Client: What is the target?

Consultant: It is large ribosomal subunit protein uL30 from Acidimicrobiales, possibly just one domain of it. The binder is a nanobody.

Client: Here are the sequences, each numbered sequentially, without an antibody numbering scheme.

Target: MTPARSRSGASADAQAALRVTQVRSSASTKPKHRGTLRALGLRGVGRSRVLPDRPDVRGMIARVPHLVEVTEASAEELASEREKIEAVRATHRAAERRATTPGGTT

Starting nanobody: QVQLQESGGGLVQAGGSLRLSCAASGITISDNAMAWYRQTPGKQRERIAIILPDGDTYYVDSVKGRFTISRDDAKNTMYLQMNSLIPEDTAVYYCNLISITEDSLTFFWGRGTQVTVSS

This is the structural model for those sequences.
């Protein structure tokens, strides 16, 4: 770990990404903390999301530092994460269309 | 310039106790979440305890009841009291501070202090 490098001073215009991983169960946490985890898209211990390094994301992390760990992620990882999410959403839309037609599964 | 300095590590017999310290300069610790991590060779660094600005503390199961994280705001120093030590607690222990500002999220780390628990 090389903690001496400053990231904030180098890129007023650049987007940095954050990998946020849930490391503690939300089952015994306060309701507001569970809401924050949902807003981060985290639904269980070991689950991760790659999110943009934006003030709203930083604020959410600041509310639940005991439930998550954060590491740096690249813009390429953020784009890959977005592609995965869109592929899952497309699959769900196709499944919903099949479920609303005669012969869909129950 | 933010600096974190661990001290208090060493060799101790099983069943013994150690108190680790993390002195901070260049930043106020009471405004930030701070944590202790540990790492054994060949494994990923593990966060074992965290203290929040409001004073709330959280521990992993393997150290609950044996370790206590605390801080002294006047000395700008965080502590880890480690009791009932077992050989499995042998690791390098790291102090961590997460600084969140309007412009950035930055992790600060100490250099680590070795704790060795002999049977």
């Amino acid at each position: 770990m090389t903690p001496a490098r400053s990231r904030s001073g180098a890129s007023a215009d650049a987007q940095a990404a954050l990998r946020v991983t849930q490391v503690r169960s939300s089952a015994s946490t306060k309701p507001k903390h569970r809401g924050t985890l949902r807003a981060l898209g985290l639904r269980g211990v070991g689950r991760s999301r790659v999110l943009p390094d934006r003030p709203d994301v930083r604020g959410m992390i600041a509310r639940v530092p005991h439930l998550v760990e954060v590491t740096e992620a690249s813009a390429e990882e953020l784009a890959s994460e977005r592609e995965k999410i869109e592929a899952v959403r497309a699959t769900h839309r196709a499944a919903e269309r099949r479920a609303t037609t005669p012969g869909g599964t129950t | 310039q933010v600096q974190l300095q661990e001290s208090g590590g060493g060799l101790v017999q099983a069943g013994g106790s150690l108190r680790l310290s993390c002195a901070a300069s260049g930043i106020t610790i009471s405004d930030n979440a701070m944590a202790w991590y540990r790492q054994t060779p060949g494994k990923q660094r593990e966060r074992i305890a965290i203290i929040l600005p409001d004073g709330d503390t959280y521990y992993v199961d393997s150290v609950k009841g044996r370790f206590t994280i605390s801080r002294d705001d006047a000395k700008n120093t965080m502590y880890l009291q480690m009791n009932s030590l077992i050989p499995e607690d042998t690791a390098v222990y790291y102090c961590n501070l997460i600084s969140i500002t309007e412009d950035s999220l930055t992790f600060f780390w100490g250099r680590g202090t070795q704790v060795t628990v002999s049977s």

Where does the nanobody sit?

Consultant: Its CDR3 lies against target R58 and A62 in a helix, and L18 and V70 in strands. CDR2 covers the target's loop residues R24, P65 and H66, while the framework meets E69. All structures and outcomes here are model predictions, so experiments might show something different.

Client: The first trial changes binder S to G at position 104, in CDR3. What happens?

Consultant: The design is far less likely to bind, by the model. S104 only grazes target R58, yet with glycine no reliable pose emerges. So marginal a contact does not explain the loss, and the starting design remains the parent sequence.

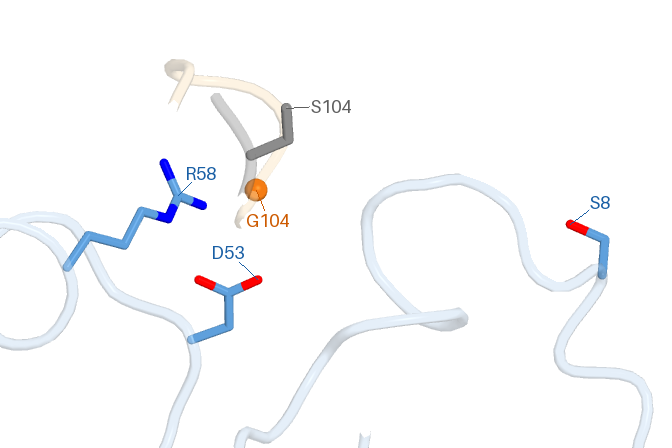
S to G at position 104 near target D53 and R58, with the old side chain gray, the new one orange and target residues blue. Here and below, any dashes link polar atoms that lie close in one sampled model; a bond that most other predictions lack is treated as absent in the text.

Client: What about I to M at position 98 with T to R at position 106, both in CDR3?

Consultant: The modelled interface improves, and both edits enter the parent sequence. Binder I98 has no stable contact, whereas M98 rests on target I61 and V70, and binder I100 also reaches I61. Position 106 makes no lasting contact either way. Flexible methionine plausibly suits this hydrophobic patch, though the edits are not tested separately.

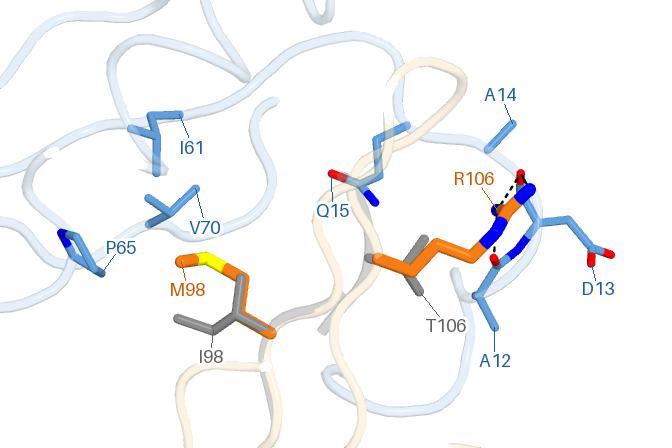
I to M at position 98 and T to R at position 106, with target A12 to Q15, I61, P65 and V70.

Client: And E to Y at position 102 with D to E at position 103?

Consultant: This pair is predicted to strengthen binding and is carried forward. Binder Y102 keeps the backbone hydrogen bond to target R58 and adds packing against P55, while position 103 still only brushes R58. Aromatic rings often sit well on proline, but either edit could be responsible.

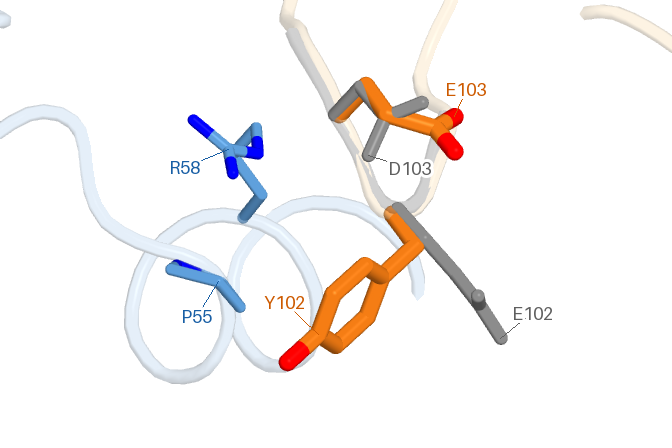
E to Y at position 102 and D to E at position 103, beside target P55 and R58.

Client: How do Y to D at position 58, in CDR2, and L to D at position 105, in CDR3, fare?

Consultant: The variant is expected to be a much weaker binder, so the parent sequence stays. Binder Y58 lies against target R24 and H66, and L105 against L18, R58 and I61. With the aspartates, the model finds no dependable pose. Replacing large packing groups with short, charged ones is probably costly, though the blame cannot be divided.

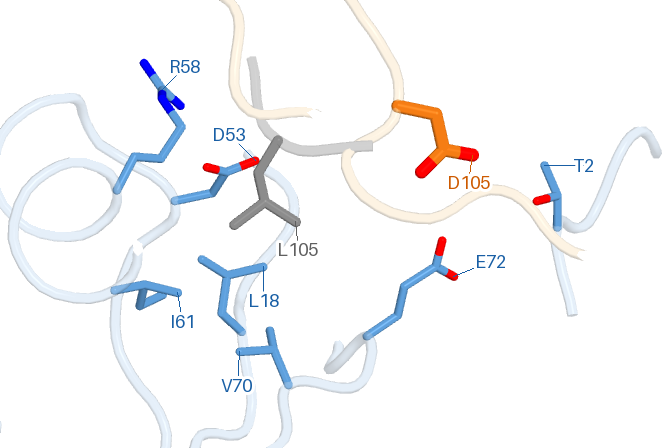
L to D at position 105, overlaid on the parent pose near target L18, R58, I61 and V70.

Client: What does S to G at position 104 do in the current parent sequence?

Consultant: The modelled interface deteriorates, and serine stays. G104 skims target D53 and R58. Binder Y37 gains a hydrogen bond to E69 and L105 a backbone one to D53, but binder R47 loses its salt bridge to E69 and Y102 leaves P55. Glycine may let the loop shift.

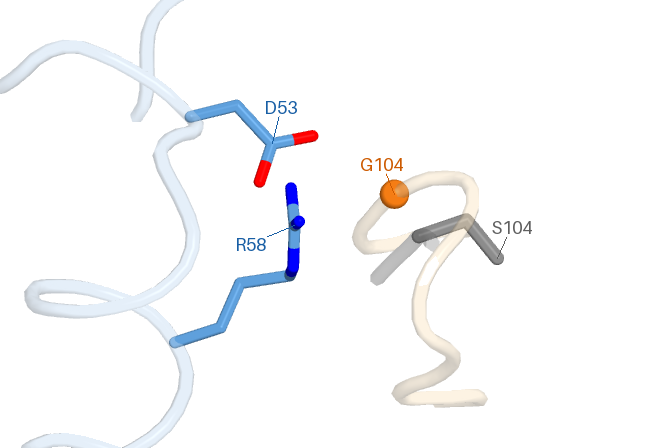
S to G at position 104, with target D53 and R58.

Client: Next come E to W at position 103 and L to K at position 105.

Consultant: Together they are predicted to weaken binding sharply, and neither is kept. Binder E103 hardly meets target R58, whereas L105 nestles among L18, R58 and I61. The variant has no trustworthy pose. Lysine would bring positive charge into a hydrophobic patch beside an arginine, although the tryptophan may also contribute.

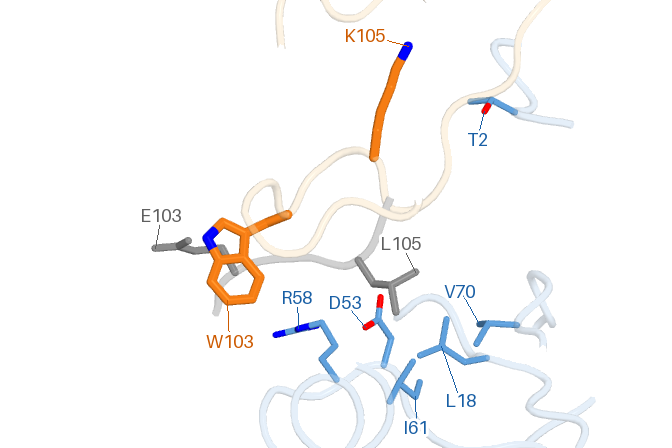
E to W at position 103 and L to K at position 105, overlaid on the parent pose near target L18, R58 and I61.

Client: Suppose we take E to I at position 103 and F to W at position 107, also in CDR3?

Consultant: By the model, that design is much less likely to bind, and it is dropped. Binder F107 spans target V70, T71 and E72, while E103 is peripheral. No convincing pose survives the edits. Tryptophan may be too bulky against this strand, or isoleucine may disturb the loop.

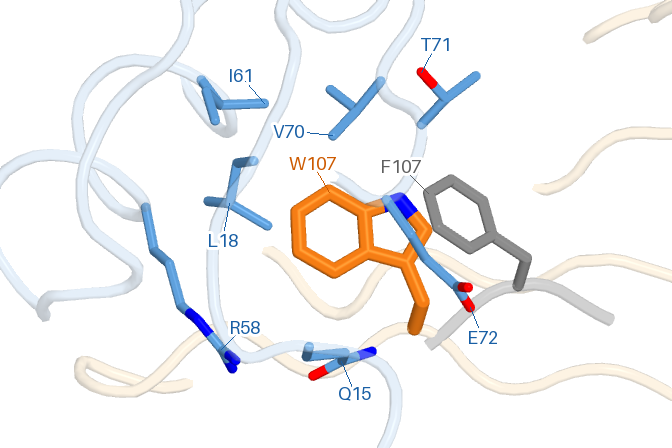
F to W at position 107, with target residues including V70, T71 and E72.

Client: And F to L at position 107 alone?

Consultant: It is expected to be a stronger binder and becomes the parent sequence. L107 keeps target T71 but gives up V70 and E72, while binder L105 gains a backbone hydrogen bond to D53. The R47 salt bridge to target E69 goes, as does the packing of I100 on I61 and Y102 on P55. A smaller side chain may let CDR3 settle better, but the contacts alone do not explain the gain.

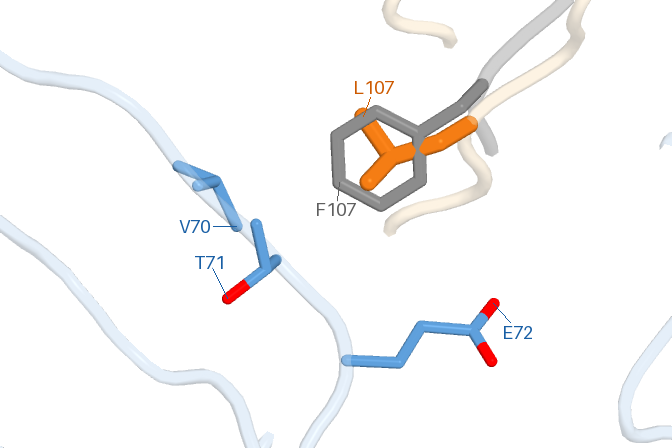
F to L at position 107, beside target V70, T71 and E72.

Client: What comes of T to S at position 101, in CDR3?

Consultant: Predicted binding is essentially unchanged, so threonine stays. Both residues hydrogen-bond to target R58 through the backbone, which suggests that threonine's extra methyl group matters little.

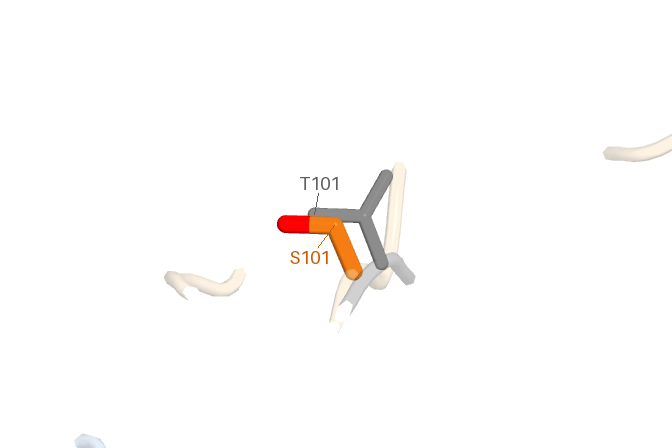
T to S at position 101, with no target residue close enough to be drawn.

Client: What if T to S at position 101 comes with S to G at position 104?

Consultant: The modelled interface holds about level, and the parent sequence stands. Binder position 101 retains its backbone bond to target R58, and position 104 stays at the fringe of D53 and R58.

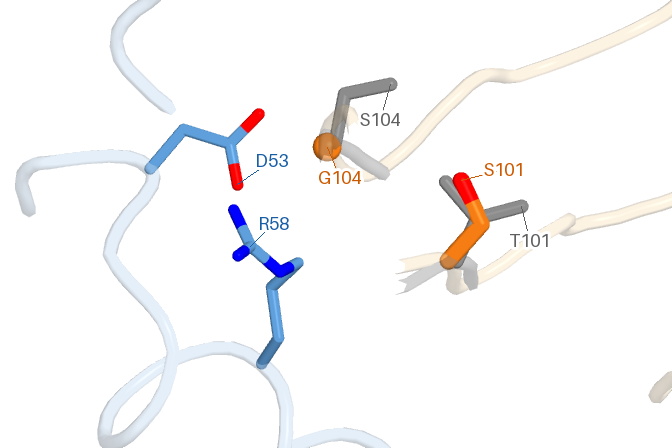
T to S at position 101 and S to G at position 104, near target D53 and R58.

Client: How about L to G at position 52, in CDR2, with L to I at position 107?

Consultant: The model makes this variant less likely to bind, so it is set aside. Binder L52 covers target P65 and H66, whereas glycine makes no stable contact. Binder I50 picks up P65, Y58 loses R24, and I107 adds V70 to T71. The missing leucine side chain at position 52 is a plausible cause, though it is not isolated.

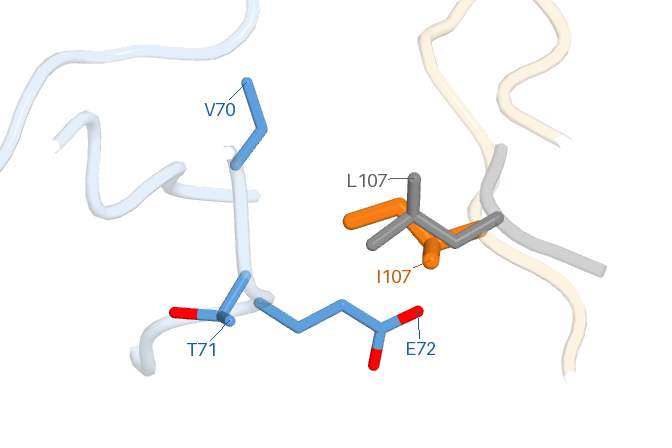
L to I at position 107, with target V70, T71 and E72.

Client: What is the effect of L to W at position 105?

Consultant: The modelled interface deteriorates greatly, and leucine stays. W105 keeps target L18, R58 and V70 and extends to T71 and E72, but loses I61 and the backbone bond to D53. Binder L107 loses T71, although I100 regains I61 and Y102 regains P55. The large ring seems to fit poorly and crowd out its neighbor.

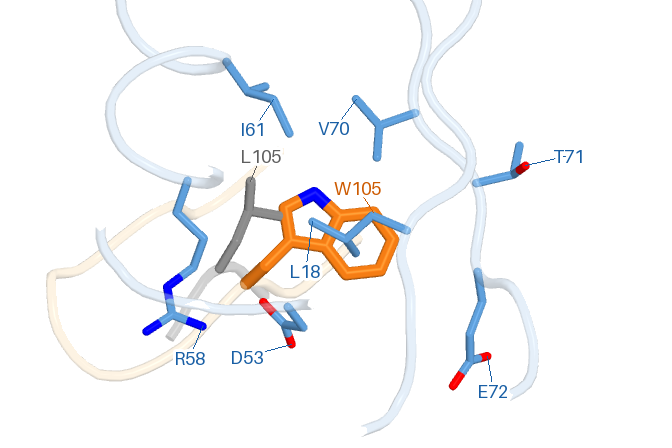
L to W at position 105, among target L18, D53, R58, I61 and V70 to E72.

Client: And S to G at position 104 by itself, on this parent sequence?

Consultant: It is about as likely to bind, by the model, and is not adopted. Either residue only skirts target D53 and R58. The same edit hurts the earlier designs, so its predicted effect apparently depends on the rest of the loop.

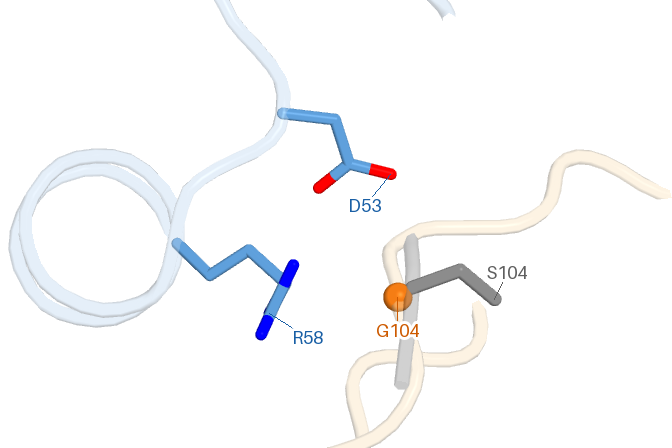
S to G at position 104, alongside target D53 and R58.

Client: What about E to Q at position 103?

Consultant: Expected binding strength stays much the same, and glutamate is retained. Both residues make only glancing contact with target R58, so the negative charge seems to add little despite the nearby arginine.

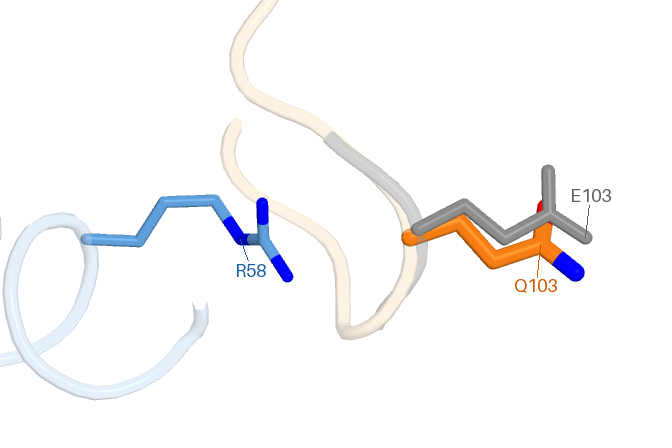
E to Q at position 103, near target R58.

Client: How does Y to Q at position 58 fare?

Consultant: It is predicted to weaken binding, so tyrosine stays. Binder Q58 still rests on target H66, but trades packing against R24 for a hydrogen bond. A flat ring probably serves the arginine and histidine better than an exposed hydrogen bond that must compete with water.

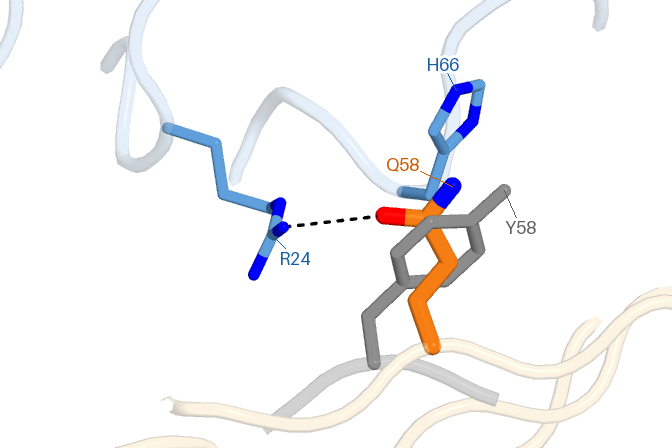
Y to Q at position 58, beside target R24 and H66.

Client: And Y to L at position 58 with M to P at position 98?

Consultant: Expect a far weaker binder, with no credible pose, so both edits are discarded. They remove the binder's ring from target R24 and H66 and its methionine from I61 and V70. Proline may also distort the base of CDR3, but the effects cannot be separated.

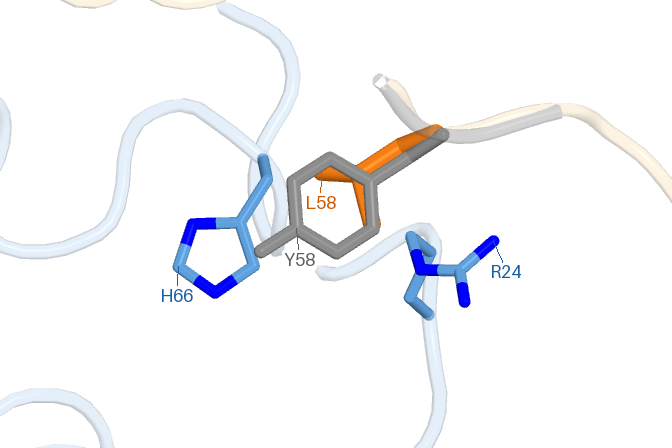
Y to L at position 58, overlaid on the parent pose with target R24 and H66.

Client: Which design is best overall?

Consultant: The one carrying M98, Y102, E103, R106 and L107. It is far more likely to bind than the start, by the model, although its predicted interface is only moderately certain.

Its sequence is: QVQLQESGGGLVQAGGSLRLSCAASGITISDNAMAWYRQTPGKQRERIAIILPDGDTYYVDSVKGRFTISRDDAKNTMYLQMNSLIPEDTAVYYCNLMSITYESLRLFWGRGTQVTVSS

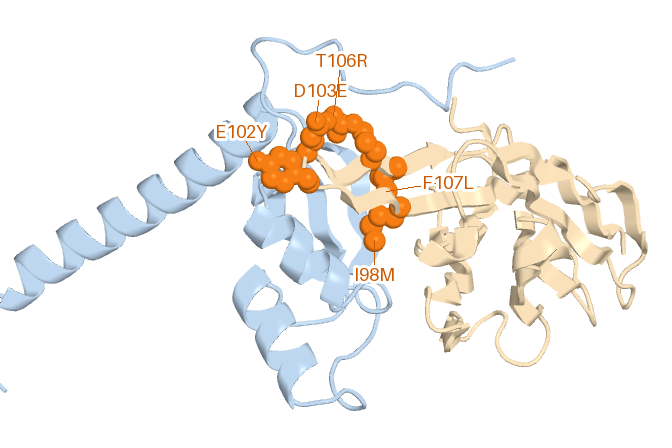
The whole final complex, with the target pale blue, the binder pale orange and side chains that differ from the start as orange spheres.

Client: So what does this target want from a binder?

Consultant: The predictions favor medium-sized hydrophobic side chains in CDR3: L105 against target L18, R58, I61 and V70, M98 against I61 and V70, I100 against R58 and A62, and leucine rather than phenylalanine at 107 against T71. Backbone hydrogen bonds join binder 101 and 102 to R58, and 105 to D53.

In CDR2, they favor aromatic Y58 against target R24 and H66, and probably L52 over P65 and H66. Framework Y37 and R47 rest on target E69, and R47 hydrogen-bonds to the backbone of P65, H66 and V68, though neither binder position is varied.

Serine at 101 and glutamine at 103 appear tolerated, while glycine at 104 depends on context. The predictions argue against tryptophan at 105 and glutamine at 58. On paired edits alone, they also discourage charge at 105, aspartate or leucine at 58, tryptophan at 107, glycine at 52 and proline at 98.